Reading an antibody interface, change by change

The starting design is an antibody Fv set against a CBM-cenC domain-containing protein from Pseudomonas. Every structure and binding outcome here is computed, not measured.

Target: MDEVELTEVSEPKPTTPTTPTVPSTLAWNFENGAAGWAGFHGTTRLVALGGNTGTSLESYARLYEGSGASIPLQGKVQGGFGYRLAADVMIGRNATIKGLTYGYLYLEDTSGQGRYLPLGMSGTVGGAWSRLQQDVQIPAGTYRRVELLVLGTRKEQSLYLDNVSFNRL

Starting design: VH: EVKLEESGGGLVQPGRSMKLSCVASGFRYDFAYRNWVRQSPEKGLEWIAQIQSQSKNYETYYSDSVKGRFTISRDDSKSSVYLQMKNLRSEDMGIYYCTWDTMATTNWGQGTSVTVSS VL: DVVMTQTPLSLPVSLGDQASISCRSSQSLLDSKGFNYLHWYLQKPGQSPKLLIHRADYYASGVPDRFSGSGSGTDFTLKISRVEAEDLGVYFCSQDYTNRYTFGGGTKLELK

Backbone model:
Amino acid sequence: MDEVELTEVSEPKPTTPTTPTVPSTLAWNFENGAAGWAGFHGTTRLVALGGNTGTSLESYARLYEGSGASIPLQGKVQGGFGYRLAADVMIGRNATIKGLTYGYLYLEDTSGQGRYLPLGMSGTVGGAWSRLQQDVQIPAGTYRRVELLVLGTRKEQSLYLDNVSFNRL
Amino acid sequence: EVKLEESGGGLVQPGRSMKLSCVASGFRYDFAYRNWVRQSPEKGLEWIAQIQSQSKNYETYYSDSVKGRFTISRDDSKSSVYLQMKNLRSEDMGIYYCTWDTMATTNWGQGTSVTVSS
Amino acid sequence: DVVMTQTPLSLPVSLGDQASISCRSSQSLLDSKGFNYLHWYLQKPGQSPKLLIHRADYYASGVPDRFSGSGSGTDFTLKISRVEAEDLGVYFCSQDYTNRYTFGGGTKLELK
């Protein structure tokens, strides 16, 4: 099931936590396209052979071991709330090679000051899916740019991504 | 590929000061934390100092052998990390490497030599 | 501080041999999520150390599959299935389980 909920961006309320003004769920299963996901220091494409429930997103032609995939979430997450990343991740097909994958949330405030919040890491064996999951508290405030990143493994191997969610707790 | 280049080493008299620099080129992860590690025949590889990323408020950590004498700092706009060394001693002699660490990898520079001689 | 003990200190080999290097830590390096904070580096003559294996058994870019890492907790092993000339040098293990990183004393892989 490929489900992305669109909402209008609004300013955060003055208290923390405040009343939410954006939807609580964001999810991607890649069955109907890349859904706004793009390459991060690399290229992406949709693949059927890489998915654990059908189609998945492949990060390939990777420039660095920190390459991967990203999606802009401006206006889709709200400061002052907790969120959970969950994603199925796999590296290439070589079952003897283990790789690390990891997540970040990039936040840029209205002054242009940016920070990266870590979203955990997961070890995976080539050809096997594993789960990347991490809770994070987004600091209160207004953010002009938000980017969710799923990165990792050595650059010689593709990173596969499927069944991603980033849900408010 | 990430490349790290240290500079600022050389000959220094005991008790004097020296500042090392390390610049990164290629892909930069501002979320990476940075370390200085030195290598000497007597002690081998020895971790010296670390500075965390902005998301960790640039927190710093020091080995006991240098605490109070050395200061690590970073300038993300220049992709650089620095080590200010004060009151140098003969035991501070060695090759100083900077590192650029993420959750998934560590990159090392080529090193800069520090000789402490009277 | 965490003490890292490597054995052997010197490992003479012929090209094509298997090689095995041991690293032992004075405390467990295993976290609650199952990651071991143990890393392997190779320092070739005249060069800086380069990462081979991160977190016990995860490969760095450019590392051939003849290298393998294993172990957990306090006992770790790096193996080379068929030594090549480019593998010669000094191998180090390290830990970053604590904020105070420590390194093993090194193992020199050299020709007989």
């Amino acid at each position: 099931m490929d489900e992305v909920e669109l909402t209008e961006v609004s300013e955060p309320k003055p208290t923390t936590p405040t009343t939410p003004t954006v939807p609580s769920t964001l999810a991607w299963n890649f069955e109907n396209g890349a859904a706004g996901w793009a390459g991060f220091h690399g290229t992406t494409r949709l693949v059927a052979l890489g998915g654990n429930t059908g189609t998945s997103l492949e990060s390939y032609a990777r420039l660095y071991e920190g390459s991967g995939a990203s999606i802009p979430l401006q206006g889709k997450v709200q400061g002052g709330f907790g969120y959970r990343l969950a994603a199925d991740v796999m590296i290439g097909r070589n079952a003897t090679i283990k790789g690390l994958t990891y997540g970040y949330l990039y936040l840029e405030d209205t002054s242009g000051q940016g920070r990266y919040l870590p979203l955990g890491m997961s070890g995976t064996v080539g050809g096997a899916w594993s789960r990347l999951q991490q809770d994070v508290q987004i600091p209160a405030g207004t953010y002009r740019r938000v980017e969710l990143l799923v990165l990792g493994t050595r650059k010689e191997q593709s990173l596969y991504l499927d069944n991603v969610s980033f849900n408010r707790l | 590929e990430v490349k790290l280049e240290e500079s600022g080493g050389g000959l220094v008299q005991p008790g004097r000061s020296m500042k090392l620099s390390c610049v990164a080129s290629g892909f930069r992860y501002d979320f990476a934390y940075r370390n200085w590690v030195r290598q000497s025949p007597e002690k081998g590889l020895e971790w010296i100092a670390q500075i965390q990323s902005q998301s960790k408020n640039y927190e710093t950590y020091y080995s006991d052998s240098v605490k109070g004498r050395f200061t690590i700092s970073r300038d993300d706009s220049k992709s650089s990390v620095y080590l200010q060394m004060k009151n140098l001693r003969s035991e501070d002699m060695g090759i100083y490497y900077c590192t650029w660490d993420t959750m998934a990898t560590t990159n090392w520079g080529q090193g800069t030599s520090v000789t402490v001689s009277s | 501080d965490v003490v890292m003990t490597q054995t052997p200190l010197s490992l003479p080999v012929s090209l094509g041999d298997q090689a095995s290097i041991s690293c032992r830590s004075s405390q467990s390096l295993l976290d609650s999520k199952g990651f071991n904070y143990l890393h392997w580096y190779l320092q070739k003559p005249g060069q800086s150390p380069k990462l081979l294996i991160h977190r016990a058994d995860y490969y760095a870019s450019g590392v051939p599959d003849r290298f393998s890492g294993s172990g957990s907790g306090t006992d770790f092993t790096l193996k080379i299935s068929r030594v090549e000339a480019e593998d010669l040098g000094v191998y180090f293990c390290s830990q970053d389980y604590t904020n105070r990183y420590t390194f093993g004393g090194g193992t020199k892989l050299e020709l007989k």

Heavy and light chain residues carry H: and L:, target residues have no prefix, and numbering is sequential along each chain.

In the heavy chain, CDR-H1 rests H:F27 against F40, H41 and Y64, and H:F31 against Y104 and Y116. From CDR-H3, H:M103 lies across the strand residues Y102, Y104, G120 and M121. In the light chain, L:F35 of CDR-L1 covers L100, M121 and S122, while CDR-L2 follows the loops around K98 and R154. This design is the current lead until a variant improves on it.

Does F to V at position H:27 make the binder stick better? Prediction: no, binding stays roughly where it was. Valine keeps no steady hold on F40, H41 or Y64, which suggests that the ring's contacts there are dispensable. The lead keeps phenylalanine.

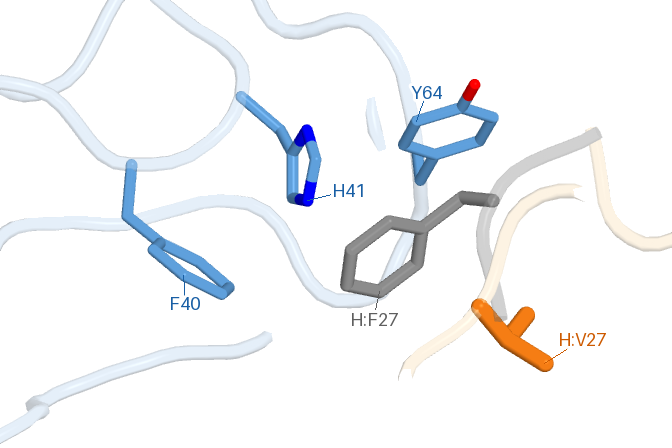
F to V at H:27 beside F40, H41 and Y64, with the old side chain gray, the new one orange and target residues blue. These views use one predicted model apiece and draw its polar contacts as dashes; the description keeps to bonds found in a majority of the models.

With F to L at H:31, T to S at H:102 and D to N at L:57, does the variant bind more tightly than the current lead? Prediction: no, less tightly. Leucine still meets Y104 and Y116, and H:102 gives up only a glancing touch on Y102. Neutral asparagine cannot keep the salt bridge to K98, a possible cost, though the pose also moves and H:F27 leaves its patch.

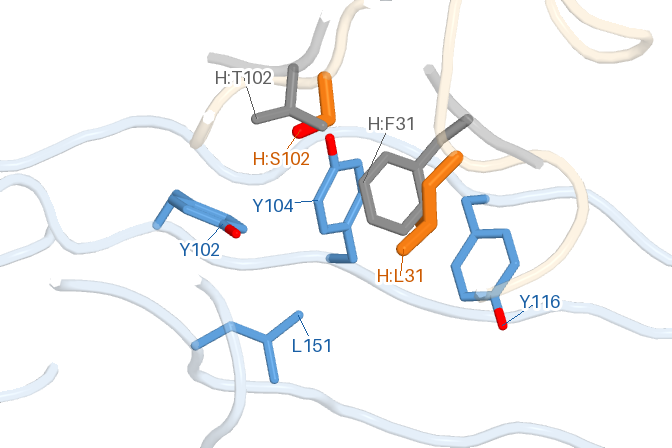
F to L at H:31 and T to S at H:102, with Y102, Y104, Y116 and L151.

In a word or two, what follows from Y to V at H:29, R to D at L:55 and S to E at L:61? Prediction: steep decline. No reliable pose emerges. In the lead, H:Y29 hydrogen-bonds to the G66 backbone, L:R55 lies against L100 and M121, and L:S61 bonds to E65 and the K155 backbone. Glutamate beside E65 could be repelled, but the blame cannot be assigned.

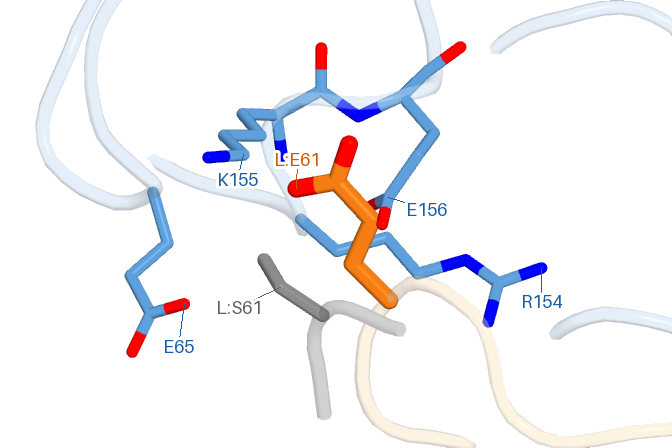
S to E at L:61, laid onto the lead's pose, with E65, R154, K155 and E156.

Do A to E at H:104, D to S at L:57 and Y to S at L:59 impair binding? Prediction: no, it is left about intact. In a shifted pose, H:E104 keeps Y102 and reaches G66. L:S57 trades the K98 salt bridge for a hydrogen bond, while L:S59 loses tyrosine's contact with I97 and its backbone bond to K98. Gains and losses may cancel, and the lead stands.

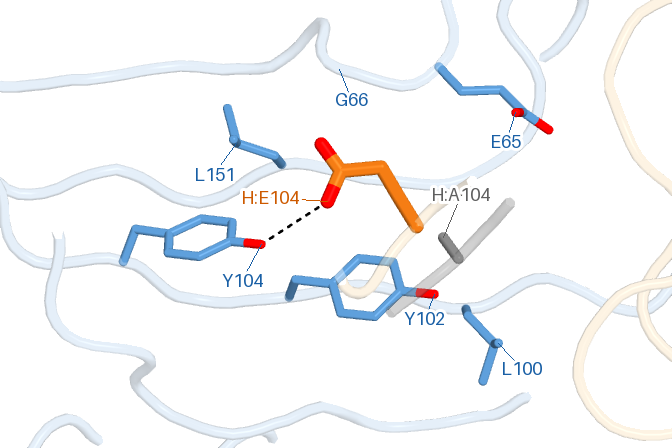
A to E at H:104, with E65, G66, L100, Y102, Y104 and L151.

Gain, loss or no change from D to E at L:57 and Y to D at L:59? Prediction: gain. The longer glutamate preserves the salt bridge to K98. L:D59 keeps the backbone bond to K98 and adds a salt bridge to R154. Acids plausibly suit these basic loops, although neither change is tested alone. Both enter the current lead.

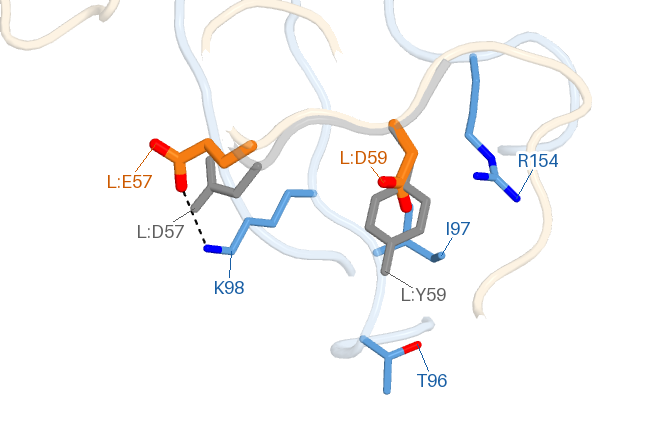
D to E at L:57 and Y to D at L:59, with T96, I97, K98 and R154.

Would F to L at H:27, F to E at H:31 and R to P at L:55 hurt binding? Prediction: yes, badly. The pose moves, H:L27 retains only F40, and proline still touches L100. H:E31 loses the packing against Y104 and only grazes Y116. A charge is probably a poor partner for those rings, and proline may also strain CDR-L2.

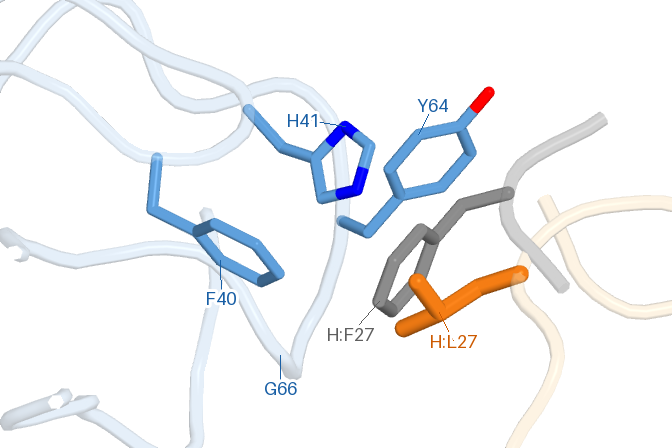
F to L at H:27, with F40, H41, Y64 and G66.

Do Y to S at H:29 and T to K at H:105 strengthen binding? Prediction: no, they weaken it. Lysine turns a hydrogen bond with E65 into a salt bridge, but the short serine loses G66. The binder shifts, and the backbone bond between L:D59 and K98 goes too. A new charge pair need not repay losses elsewhere.

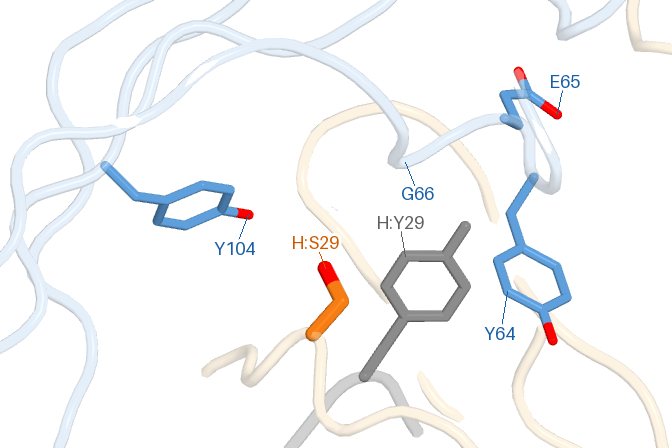
Y to S at H:29, with Y64, E65, G66 and Y104.

Is binding tighter with F to L at H:27, I to F at H:51 and S to E at L:61? Prediction: no, looser. H:L27 loses F40, and H:51 has no stable target contact either way. L:E61 keeps the bond to the K155 backbone but sits near the acidic E65 and E156. Repulsion may explain why the pose shifts and L:G62 loses its bond to E156.

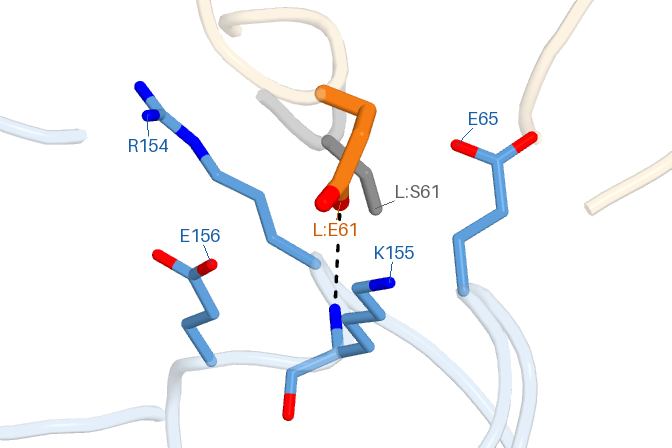
S to E at L:61, with E65, R154, K155 and E156.

Briefly, what comes of F to Y at L:35 and Y to L at L:58? Prediction: sharp decline. L:Y35 loses S122 and L:L58 loses G123, while CDR-H3 sheds contacts as the pose moves. The added hydroxyl may fit poorly, or leucine may fail to replace a flat ring lying along glycines.

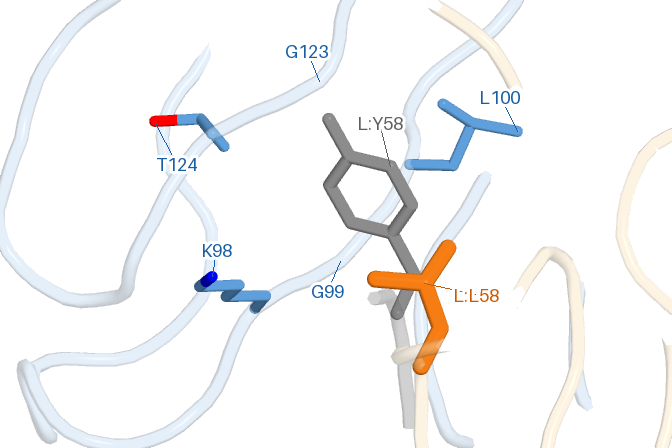
Y to L at L:58, with K98, G99, L100, G123 and T124.

Is binding impaired by G to E at H:26, F to I at L:35 and S to R at L:61? Prediction: yes, severely. The complex has no dependable pose, so any cause is a guess. H:G26 only brushes Y64 in the lead. Isoleucine removes the ring over L100 and M121, and arginine brings bulk and positive charge near R154 and K155.

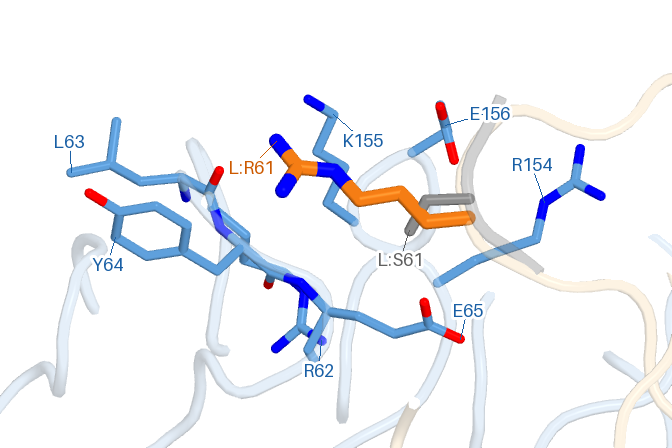
S to R at L:61, laid onto the lead's pose, with R62, L63, Y64, E65, R154, K155 and E156.

Gain, loss or neither from F to W at L:35? Prediction: gain. Tryptophan meets the same L100, M121 and S122, and its broader ring probably covers this largely nonpolar patch more fully. The gain comes despite lost hydrogen bonds to Y64 and E65 elsewhere. L:W35 joins the current lead.

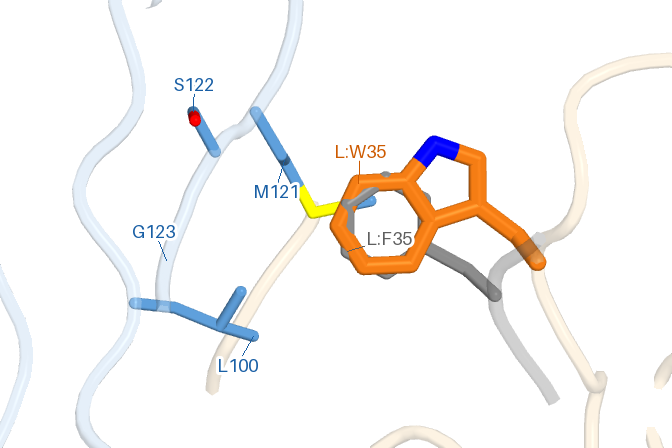
F to W at L:35, with L100, M121, S122 and G123.

Would Y to F at H:29, F to Y at H:31 and E to N at L:57 hurt? Prediction: yes, they would. H:Y29 now lies against F40 and Y116, and phenylalanine holds neither. H:Y31 keeps Y104 and Y116, but L:N57 loses the salt bridge and scarcely reaches K98. Either loss could matter.

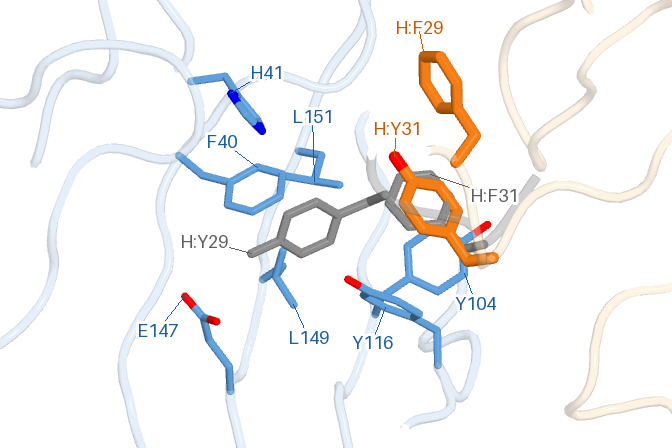
Y to F at H:29 and F to Y at H:31, with F40, H41, Y104, Y116, E147, L149 and L151.

Does the binder hold better with Q to Y at H:54 and D to N at L:59? Prediction: no, it holds less well. In CDR-H2, tyrosine replaces a hydrogen bond to Q113 with simple packing. L:N59 touches R154 but gives up I97 and the bonds to the K98 backbone, perhaps loosening CDR-L2.

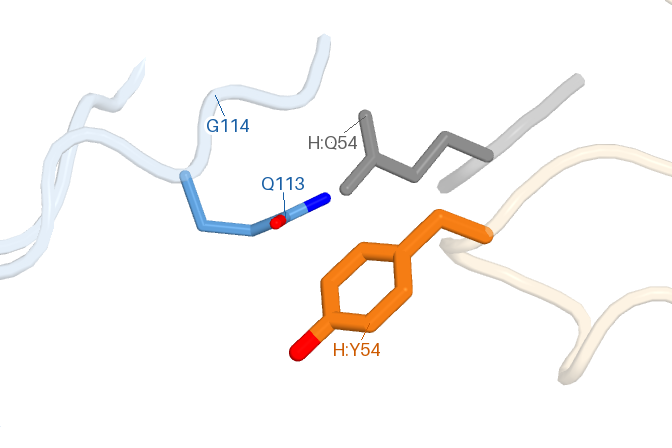
Q to Y at H:54, with Q113 and G114.

Do A to L at H:104 and W to V at L:35 tighten binding? Prediction: no, it is far weaker. Leucine keeps L100 and Y102 and adds G152, but valine falls out of contact with L100, M121 and S122. Uncovering that patch is the likelier cause.

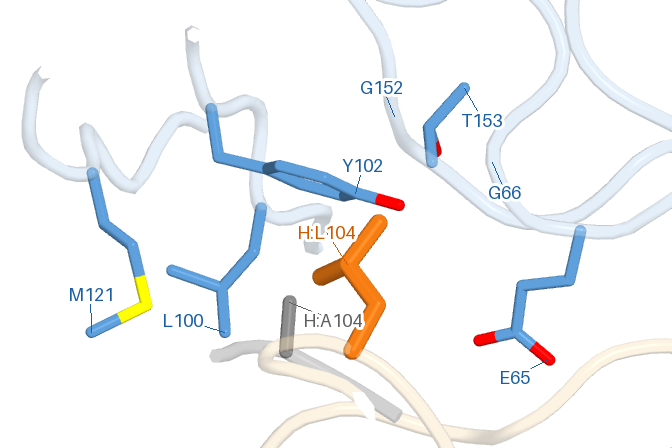
A to L at H:104, with E65, G66, L100, Y102, M121, G152 and T153.

What results from T to S at H:105, Y to N at L:37 and D to S at L:96? Prediction: improvement. H:S105 rests against E65 as threonine does. L:37 has no lasting target contact before or after, and L:S96 in CDR-L3 only brushes M1. The pose shifts, but these contacts do not explain the gain. All three changes are kept.

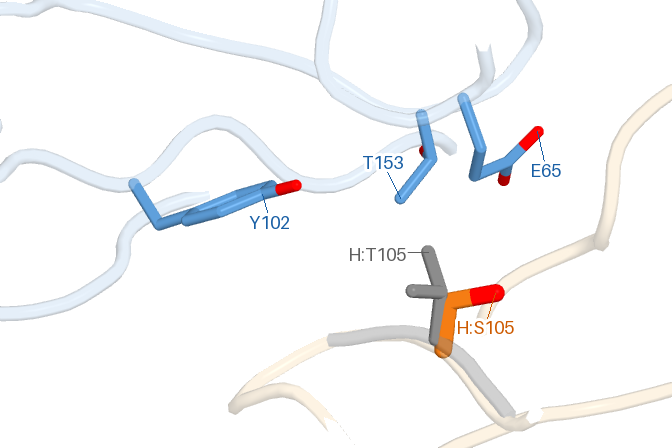
T to S at H:105, with E65, Y102 and T153.

That variant is the best overall, with a confidently modelled interface and predicted binding far better than at the start. It carries H:S105, L:W35, L:N37, L:E57, L:D59 and L:S96.

Final design: VH: EVKLEESGGGLVQPGRSMKLSCVASGFRYDFAYRNWVRQSPEKGLEWIAQIQSQSKNYETYYSDSVKGRFTISRDDSKSSVYLQMKNLRSEDMGIYYCTWDTMASTNWGQGTSVTVSS VL: DVVMTQTPLSLPVSLGDQASISCRSSQSLLDSKGWNNLHWYLQKPGQSPKLLIHRAEYDASGVPDRFSGSGSGTDFTLKISRVEAEDLGVYFCSQSYTNRYTFGGGTKLELK

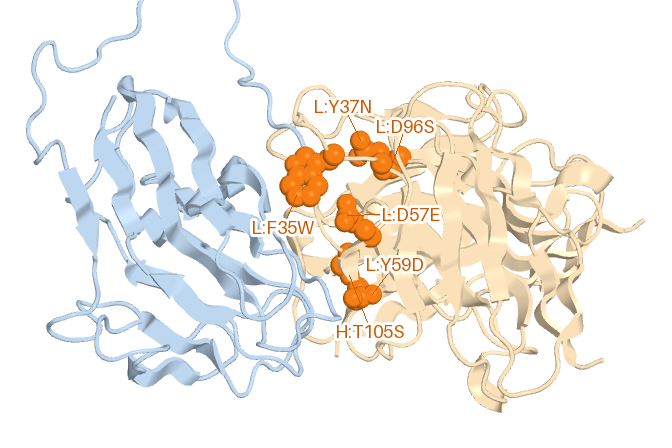
The whole final complex, target pale blue and binder pale orange, with side chains that differ from the start as orange spheres.

For this target, the predictions most clearly favor a broad ring at L:35 over L100, M121 and S122: tryptophan helps on its own, while tyrosine, isoleucine and valine appear only in much poorer variants. They also favor acids at L:57 and L:59 along the K98 loop, although serines are tolerated in one combination and the R154 salt bridge does not persist. The best design retains L:Y58 along that loop, a small polar serine at L:61, and H:F31 and H:M103 against the strand tyrosines. The ring at H:27 seems optional.

On evidence from combined changes, the predictions argue against long charged side chains at L:61, asparagine at L:57 or L:59, a charge at H:31, and replacing H:Y29, L:R55 or L:Y58.